The target is an archaeal winged helix-turn-helix protein.

Target sequence: MKLTNEEILVIKGVGEEPGWIIGISSHINMNREEVERILQKFKELKLAQVDKDGIWTLTQKGEEIYTERF

Starting nanobody, numbered sequentially along the chain: QVKLEESGGGLVQAGGSLRLSCAASERTFDIRNMAWFRQAPGAEREFVAVIYWKSGSTYYADSVKGRFTISRDNAKVTVYLQMNNLKREDTAVYFCAVIVRRSSGGYYYYETYWGQGTQVTVSS

Folding the sequences together gives this model.
């Protein structure tokens, strides 16, 4: 799967600081709206998931990408 | 299992202050963050504040910015919530949460553990 540089950065952000978009976007210094758009794409691709409290975490597939790169 | 124990709740007058504590009862591997949530009667649980364990970065719900401060003691595996200028709207049960990364069979996964809650009541 080919990911953009921004998408790889979001993988890093969720892998390092899972949780809420406000924390993830600040951690990687990326626009909150752009991070949200990428996270929704990752949810559709089963790279990330969100629970009822708004907590974003990587799926197993997303963790594999994170672990390979970081 | 990670167990979380909240303390420091109570009754306080509007404008007053309280400090909540939440301690992990056992050694916890690979903490990602600890957070505070609150739930008023008849409402859904809502986010209050989070501290990210490695970076120390903190983030707050808009309704509490400037009044509440989250902090930590890494050695005690404890998170704190200093609540100043309390308002009636802050009345709720406050829950501590922790996100932990686990490893099993070469896979990483995340678990969230919740405390039992501590009551905060703000009187007019």
């Amino acid at each position: 799967m080919k990911l953009t540089n921004e998408e790889i950065l979001v993988i890093k952000g969720v892998g390092e600081e899972p949780g809420w978009i406000i924390g993830i976007s600040s951690h990687i210094n990326m626009n909150r709206e752009e991070v949200e758009r990428i996270l929704q794409k990752f949810k559709e691709l089963k790279l990330a998931q969100v629970d009822k409290d708004g907590i974003w975490t990587l799926t197993q597939k997303g963790e594999e990408i994170y672990t390979e790169r970081f | 299992q990670v167990k979380l124990e909240e303390s420091g709740g109570g009754l306080v007058q509007a404008g007053g202050s309280l400090r909540l504590s939440c301690a992990a009862s056992e050694r916890t591997f690979d903490i990602r963050n600890m957070a505070w949530f609150r739930q008023a009667p008849g409402a859904e649980r809502e986010f209050v504040a989070v501290i990210y364990w490695k970076s120390g970065s903190t983030y707050y719900a808009d309704s509490v910015k400037g009044r509440f401060t989250i902090s930590r003691d890494n050695a005690k595996v404890t998170v704190y919530l200093q609540m100043n200028n309390l308002k009636r709207e802050d009345t709720a049960v406050y829950f501590c949460a922790v996100i932990v990364r686990r490893s099993s069979g070469g896979y990483y996964y995340y678990e969230t553990y919740w405390g039992q809650g501590t009551q905060v009541t703000v009187s007019s």

All structures and outcomes described here came from computational prediction, not from experiment.

The first mutant changed binder tyrosine 110, in CDR3, to arginine and was expected to be a weaker binder. The tyrosine had packed against target Pro18, Thr57 and Glu63 and hydrogen bonded to Glu63. With arginine, no reliable binding mode emerged. A flexible, charged chain probably replaced the flat ring poorly, even with a glutamate nearby.

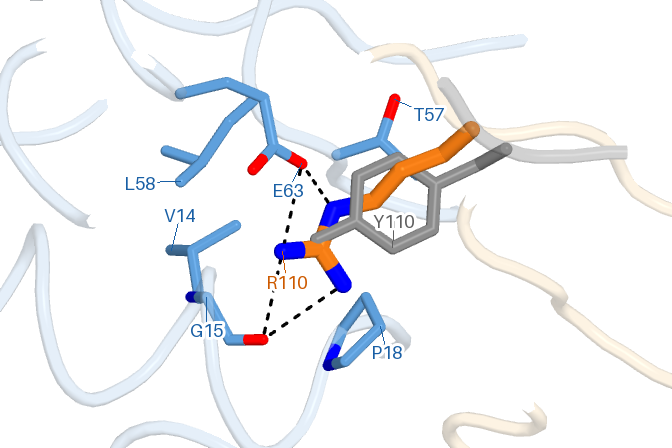
Tyrosine 110 to arginine near target Pro18, Thr57 and Glu63, with the old side chain gray, the new one orange and target residues blue. The close-ups each come from a single predicted structure, whose polar contacts are dashed; a bond that most other predictions lack is treated as absent in the text.

Combining tyrosine 110 to arginine with tyrosine 52 to phenylalanine in CDR2 and tyrosine 108 to valine in CDR3 was expected to reduce affinity. Tyr52 had rested on target Glu17 and Gly23, and Tyr108 on target Glu63. The complex was again uncertain, but Arg110 alone had done that, so little could be learned about its companions.

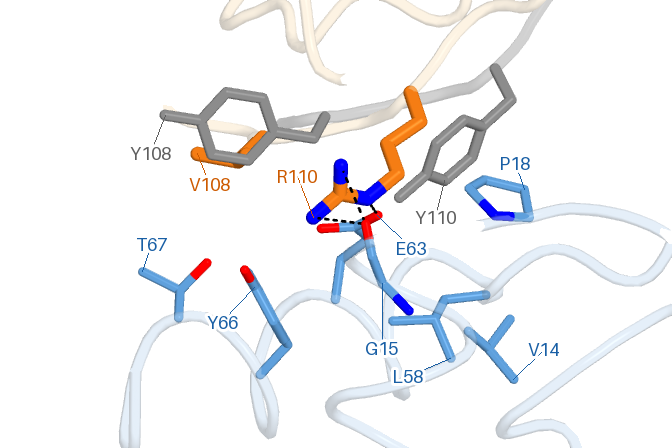
Tyrosine 110 to arginine and tyrosine 108 to valine near target Pro18, Glu63 and Tyr66.

Tyrosine 52 to glutamine, together with tyrosine 107 to lysine and tyrosine 110 to phenylalanine in CDR3, left predicted affinity about the same. Gln52 kept target Glu17 but lost Gly23, while Lys107 stayed against target Gln60 and added a salt bridge to Glu64. Phe110 retained target Pro18 and Thr57 without reaching Glu63, suggesting that the ring mattered more than its hydroxyl.

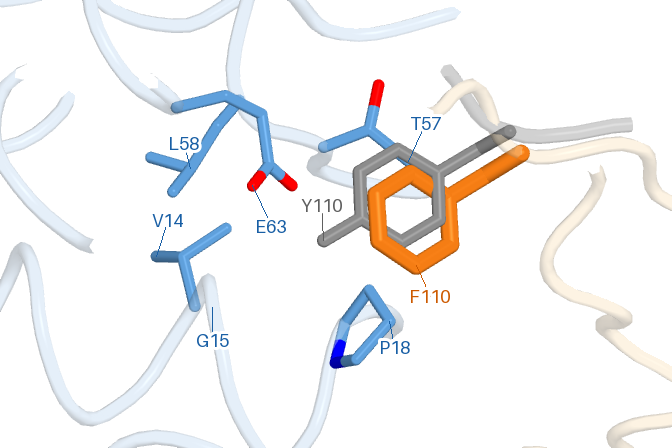
Tyrosine 110 to phenylalanine beside target Pro18, Thr57 and Glu63.

Arginine 32 to glutamine in CDR1, tyrosine 52 to asparagine and tyrosine 108 to asparagine gave a mutant expected to bind about as well as the running best. Gln32 still touched target Pro18 but gave up arginine's hydrogen bonds to the backbone of target Gly15 and Glu16, and Asn108 had no lasting partner. New hydrogen bonds, from Asn52 to target Glu17 and from binder Tyr59 to target His27, may have compensated.

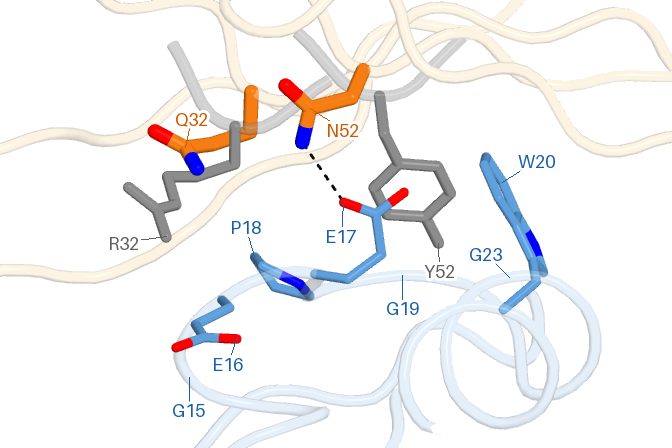
Tyrosine 52 to asparagine and arginine 32 to glutamine around target Glu16, Glu17, Pro18 and Gly23.

Changing tyrosine 59 to serine in CDR2 made no appreciable difference to expected affinity. The ring's packing against Gly23 and Ser26 on a target helix gave way to a hydrogen bond with Ser26, apparently an even exchange.

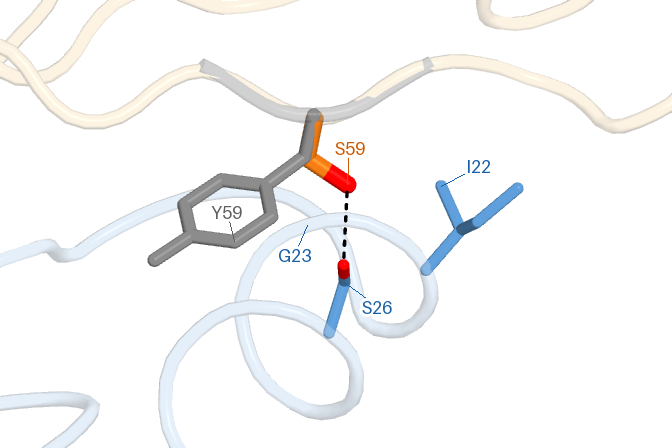
Tyrosine 59 to serine near target Ile22, Gly23 and Ser26, with the old binder overlaid on the new pose.

Serine 55 to aspartate, also in CDR2, was predicted to be neutral. The serine's hydrogen bond to target Glu17 disappeared, as might be expected when a hydroxyl donor becomes a second acid. Either that bond contributed little, or new packing by binder Ile99 on target Trp20 and binder Thr112 on target Ile55 offset its loss.

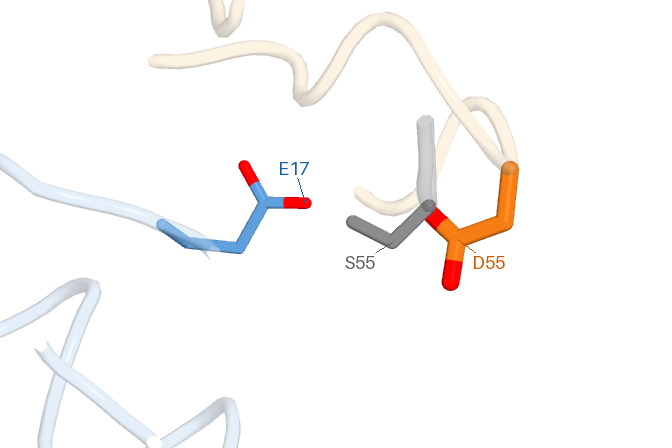
Serine 55 to aspartate near target Glu17.

A mutant carrying tyrosine 59 to phenylalanine, with arginine 101 to proline and tyrosine 110 to proline in CDR3, was expected to be a weaker binder. Arg101 had only grazed target Glu63 and Tyr66, whereas both tyrosines had packed on the target. The mutant could not be placed with confidence. Losing the ring at 110 or constraining the loop with prolines could have been responsible.

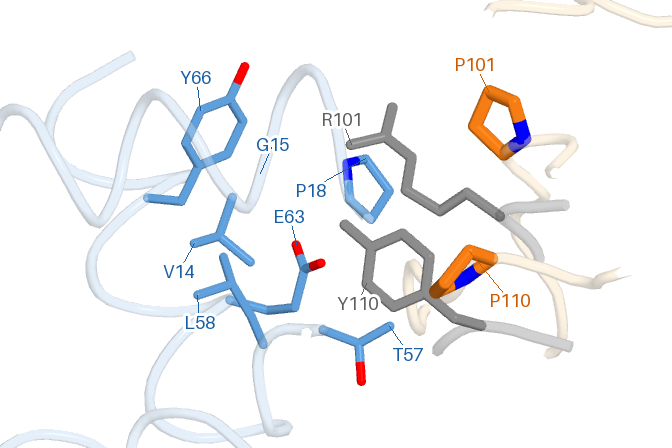
Tyrosine 110 to proline and arginine 101 to proline near target Pro18, Thr57, Glu63 and Tyr66.

With tyrosine 107 to arginine, expected affinity was essentially unchanged. Both side chains lay against target Gln60, so this contact seemed not to require a ring.

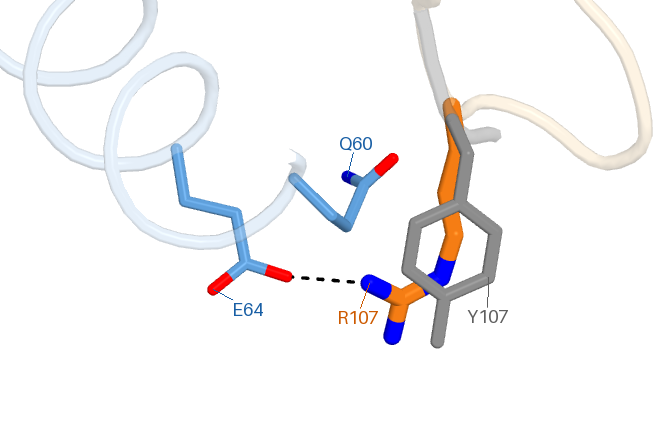
Tyrosine 107 to arginine near target Gln60 and Glu64.

Asparagine 33 to glutamine in CDR1, tyrosine 52 to arginine and tyrosine 107 to arginine together produced no clear change in predicted binding. The nanobody shifted, and its Arg32 formed a salt bridge with target Glu17. Gln33 kept asparagine's hydrogen bond to the target Pro18 backbone and added one to Glu17. Arg52 left Glu17, hydrogen bonded to the target Gly23 backbone and reached His27, while Arg107 remained on target Gln60. These rearrangements brought no net benefit, and the starting design remained the running best.

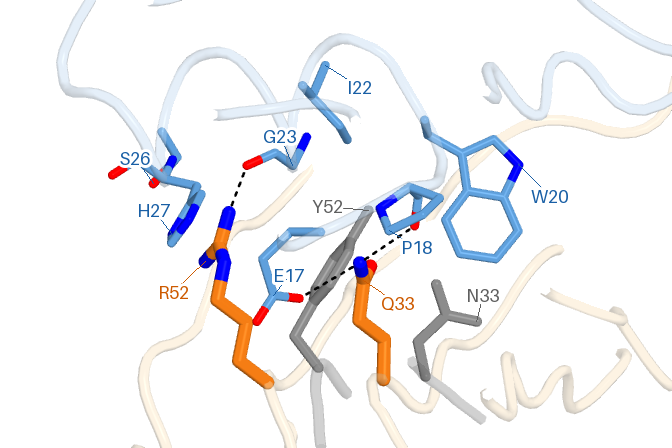
Tyrosine 52 to arginine and asparagine 33 to glutamine among target Glu17, Pro18, Gly23 and His27.

Arginine 32 to histidine, asparagine 33 to lysine and tyrosine 110 to arginine were jointly expected to reduce affinity. All three original residues had contacted target Pro18, and no dependable complex was obtained without them. The presence of Arg110 again obscured the effects of the other substitutions.

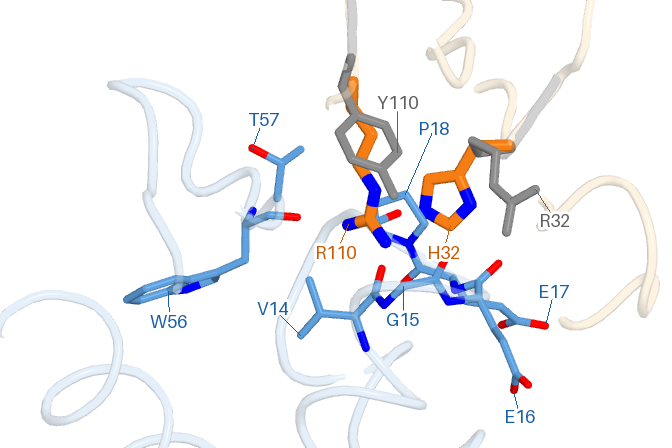
Tyrosine 110 to arginine and arginine 32 to histidine near target Glu16, Pro18 and Thr57, with the mutant overlaid on the earlier design's pose.

Asparagine 33 to glutamine on its own was expected to enhance affinity greatly, and this mutant became the running best. The hydrogen bond to the target Pro18 backbone persisted, but the nanobody settled differently. Binder Arg32 traded contacts with target Pro18 and the Glu16 backbone for a salt bridge to Glu17, and binder Tyr59 packed on and hydrogen bonded to target His27. Binder Arg45 also ceased to crowd the like-charged target Lys52. Glutamine's extra methylene plausibly allowed this repositioning while preserving the backbone bond. Its benefit had been hidden in the earlier triple mutant, perhaps by Arg52, since Arg107 alone had been neutral.

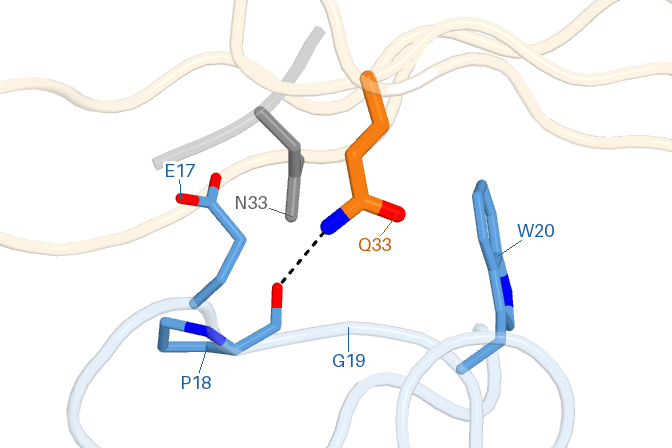
Asparagine 33 to glutamine beside target Glu17, Pro18, Gly19 and Trp20.

Adding serine 57 to proline in CDR2 gave a mutant expected to be a stronger binder, and it became the running best. Serine had made no consistent contact, whereas proline packed against target His27, as did binder Tyr52. The nonpolar proline ring probably offered the histidine a surface to rest on and may also have steadied the loop.

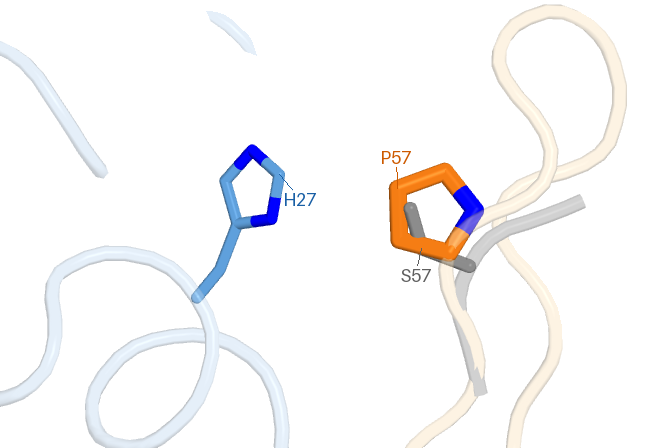
Serine 57 to proline beside target His27.

Arginine 32 to valine was expected to reduce affinity sharply. Short and uncharged, valine could not maintain the salt bridge to target Glu17 and only brushed Pro18. Binder Tyr52 and Pro57 also lost target His27, and gains elsewhere, including a salt bridge from binder Arg45 to target Asp53, did not compensate. Arg32 therefore seemed to anchor the shifted arrangement, although a mutant with Gln32 had been tolerated before that shift.

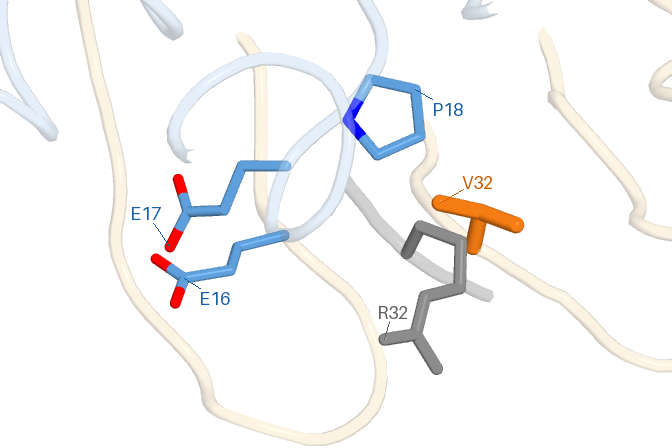
Arginine 32 to valine near target Glu16, Glu17 and Pro18.

Tyrosine 52 to tryptophan, with isoleucine 99 to threonine and threonine 112 to isoleucine in CDR3, was expected to make a much weaker binder. In the running best, Tyr52 had touched target Glu17 and His27 and hydrogen bonded to the Gly23 backbone. Ile99 had packed on target Trp20 and Ile55, and Thr112 on target Asp53. The mutant yielded no convincing complex. Extra bulk at 52, polarity at 99 or a purely nonpolar group beside the aspartate might each have contributed.

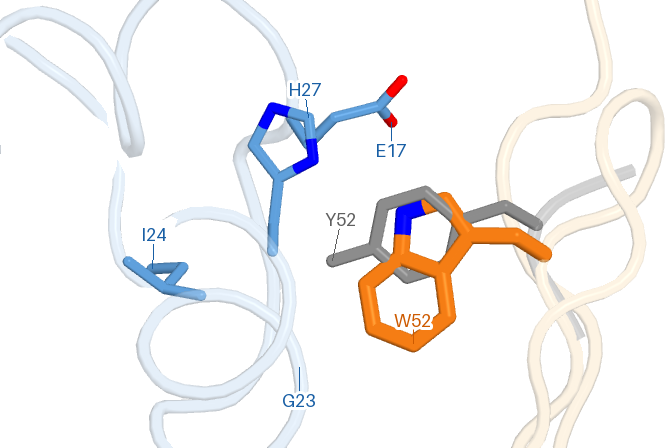
Tyrosine 52 to tryptophan near target Glu17, Gly23, Ile24 and His27.

Phenylalanine 29 to valine in CDR1, with isoleucine 99 to leucine and glutamate 111 to asparagine in CDR3, was expected to enhance affinity, and all three were carried into the running best. Positions 29 and 111 had no steady target partner before or after, and Leu99 kept target Trp20 and Ile55. Binder Val50 and Thr112 gained packing on Trp20, while framework Trp114 moved from it to target Asp53. Repacking around the target tryptophan may have helped, as may removing a negative charge near an acidic target, but no single substitution could be credited.

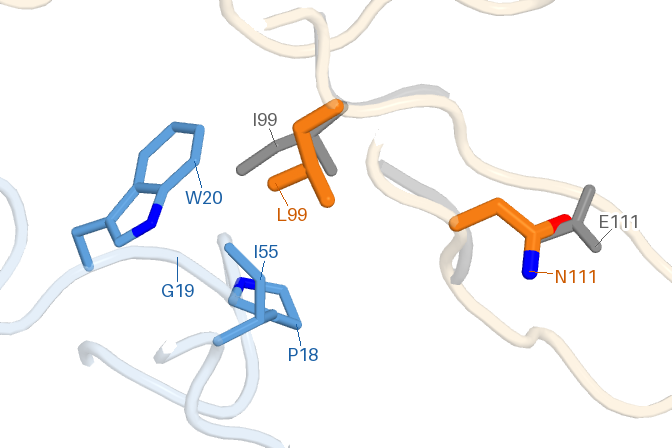
Isoleucine 99 to leucine and glutamate 111 to asparagine, with target Pro18, Trp20 and Ile55.

Tyrosine 110 to tryptophan was expected neither to enhance nor to reduce affinity appreciably. The larger ring covered the same target residues, Pro18 and Thr57, consistent with a site that accepted different aromatic side chains. Tyrosine was retained.

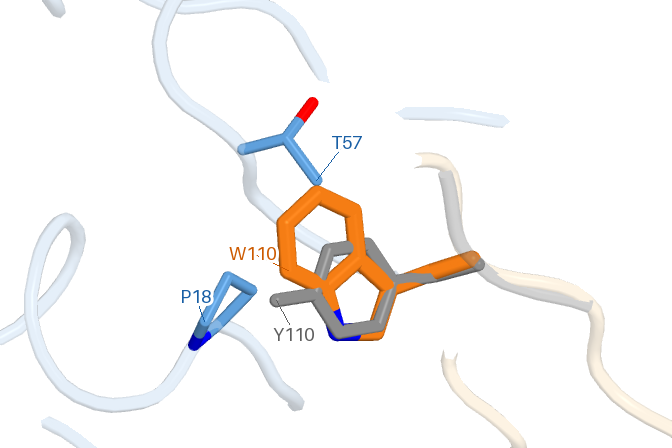
Tyrosine 110 to tryptophan against target Pro18 and Thr57.

Returning proline 57 to serine left expected affinity about the same, and the running best kept proline. Binder positions 57 and 52 both lost target His27, and Tyr52 lost its hydrogen bond to the target Gly23 backbone. These losses did not explain the neutral outcome, which suggested that proline's earlier advantage depended on the surrounding sequence.

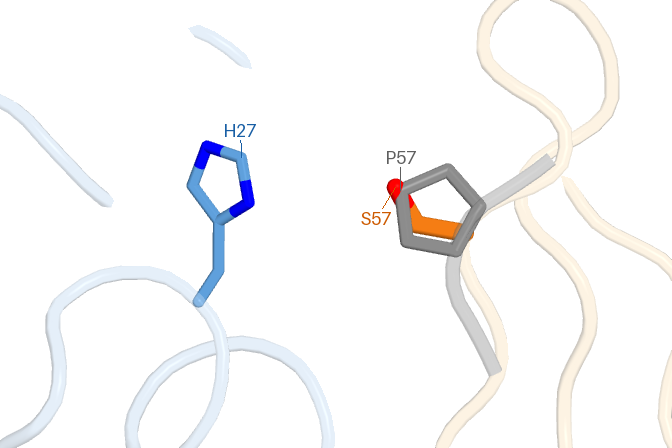
Proline 57 to serine near target His27.

The best design overall thus carried Val29, Gln33, Pro57, Leu99 and Asn111. It had a confidently modelled interface and was expected to be a much stronger binder than the starting nanobody.

Final sequence: QVKLEESGGGLVQAGGSLRLSCAASERTVDIRQMAWFRQAPGAEREFVAVIYWKSGPTYYADSVKGRFTISRDNAKVTVYLQMNNLKREDTAVYFCAVLVRRSSGGYYYYNTYWGQGTQVTVSS

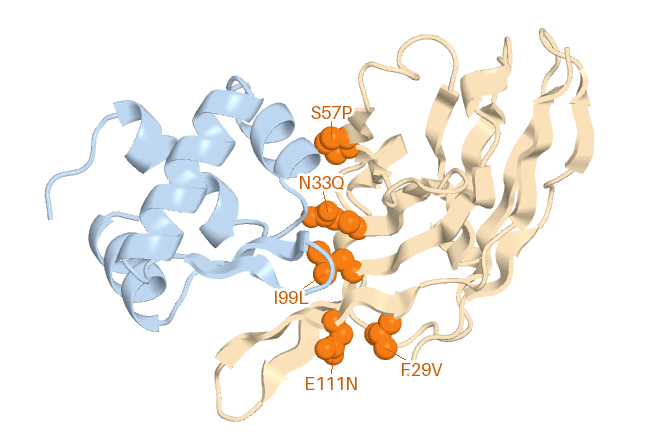
The whole final complex, with the target pale blue, the binder pale orange and side chains that differ from the start as orange spheres.

Against this target, the predictions favored a nanobody that gripped the loop from Glu17 to Trp20. Binder position 33 was best served by glutamine, hydrogen bonded to the target Pro18 backbone, and position 32 by arginine, paired with target Glu17. Target Trp20 was enclosed by the largely nonpolar binder residues Ala35, Phe37, Val50, Ala97, Leu99 and Thr112, while binder Trp114 hydrogen bonded to target Asp53. Position 110 called for an aromatic ring over target Pro18 and Thr57. Binder Tyr52, Pro57 and Tyr59 covered the target helix around Gly23, Ser26 and His27, although each had been replaceable in at least one background, as had Ser55 and Tyr107.

The predictions argued most directly against arginine at 110 and, once the Glu17 salt bridge had formed, valine at 32. Prolines at 101 and 110, tryptophan at 52, threonine at 99 and isoleucine at 112 also warranted caution, though they were disfavored only in combinations.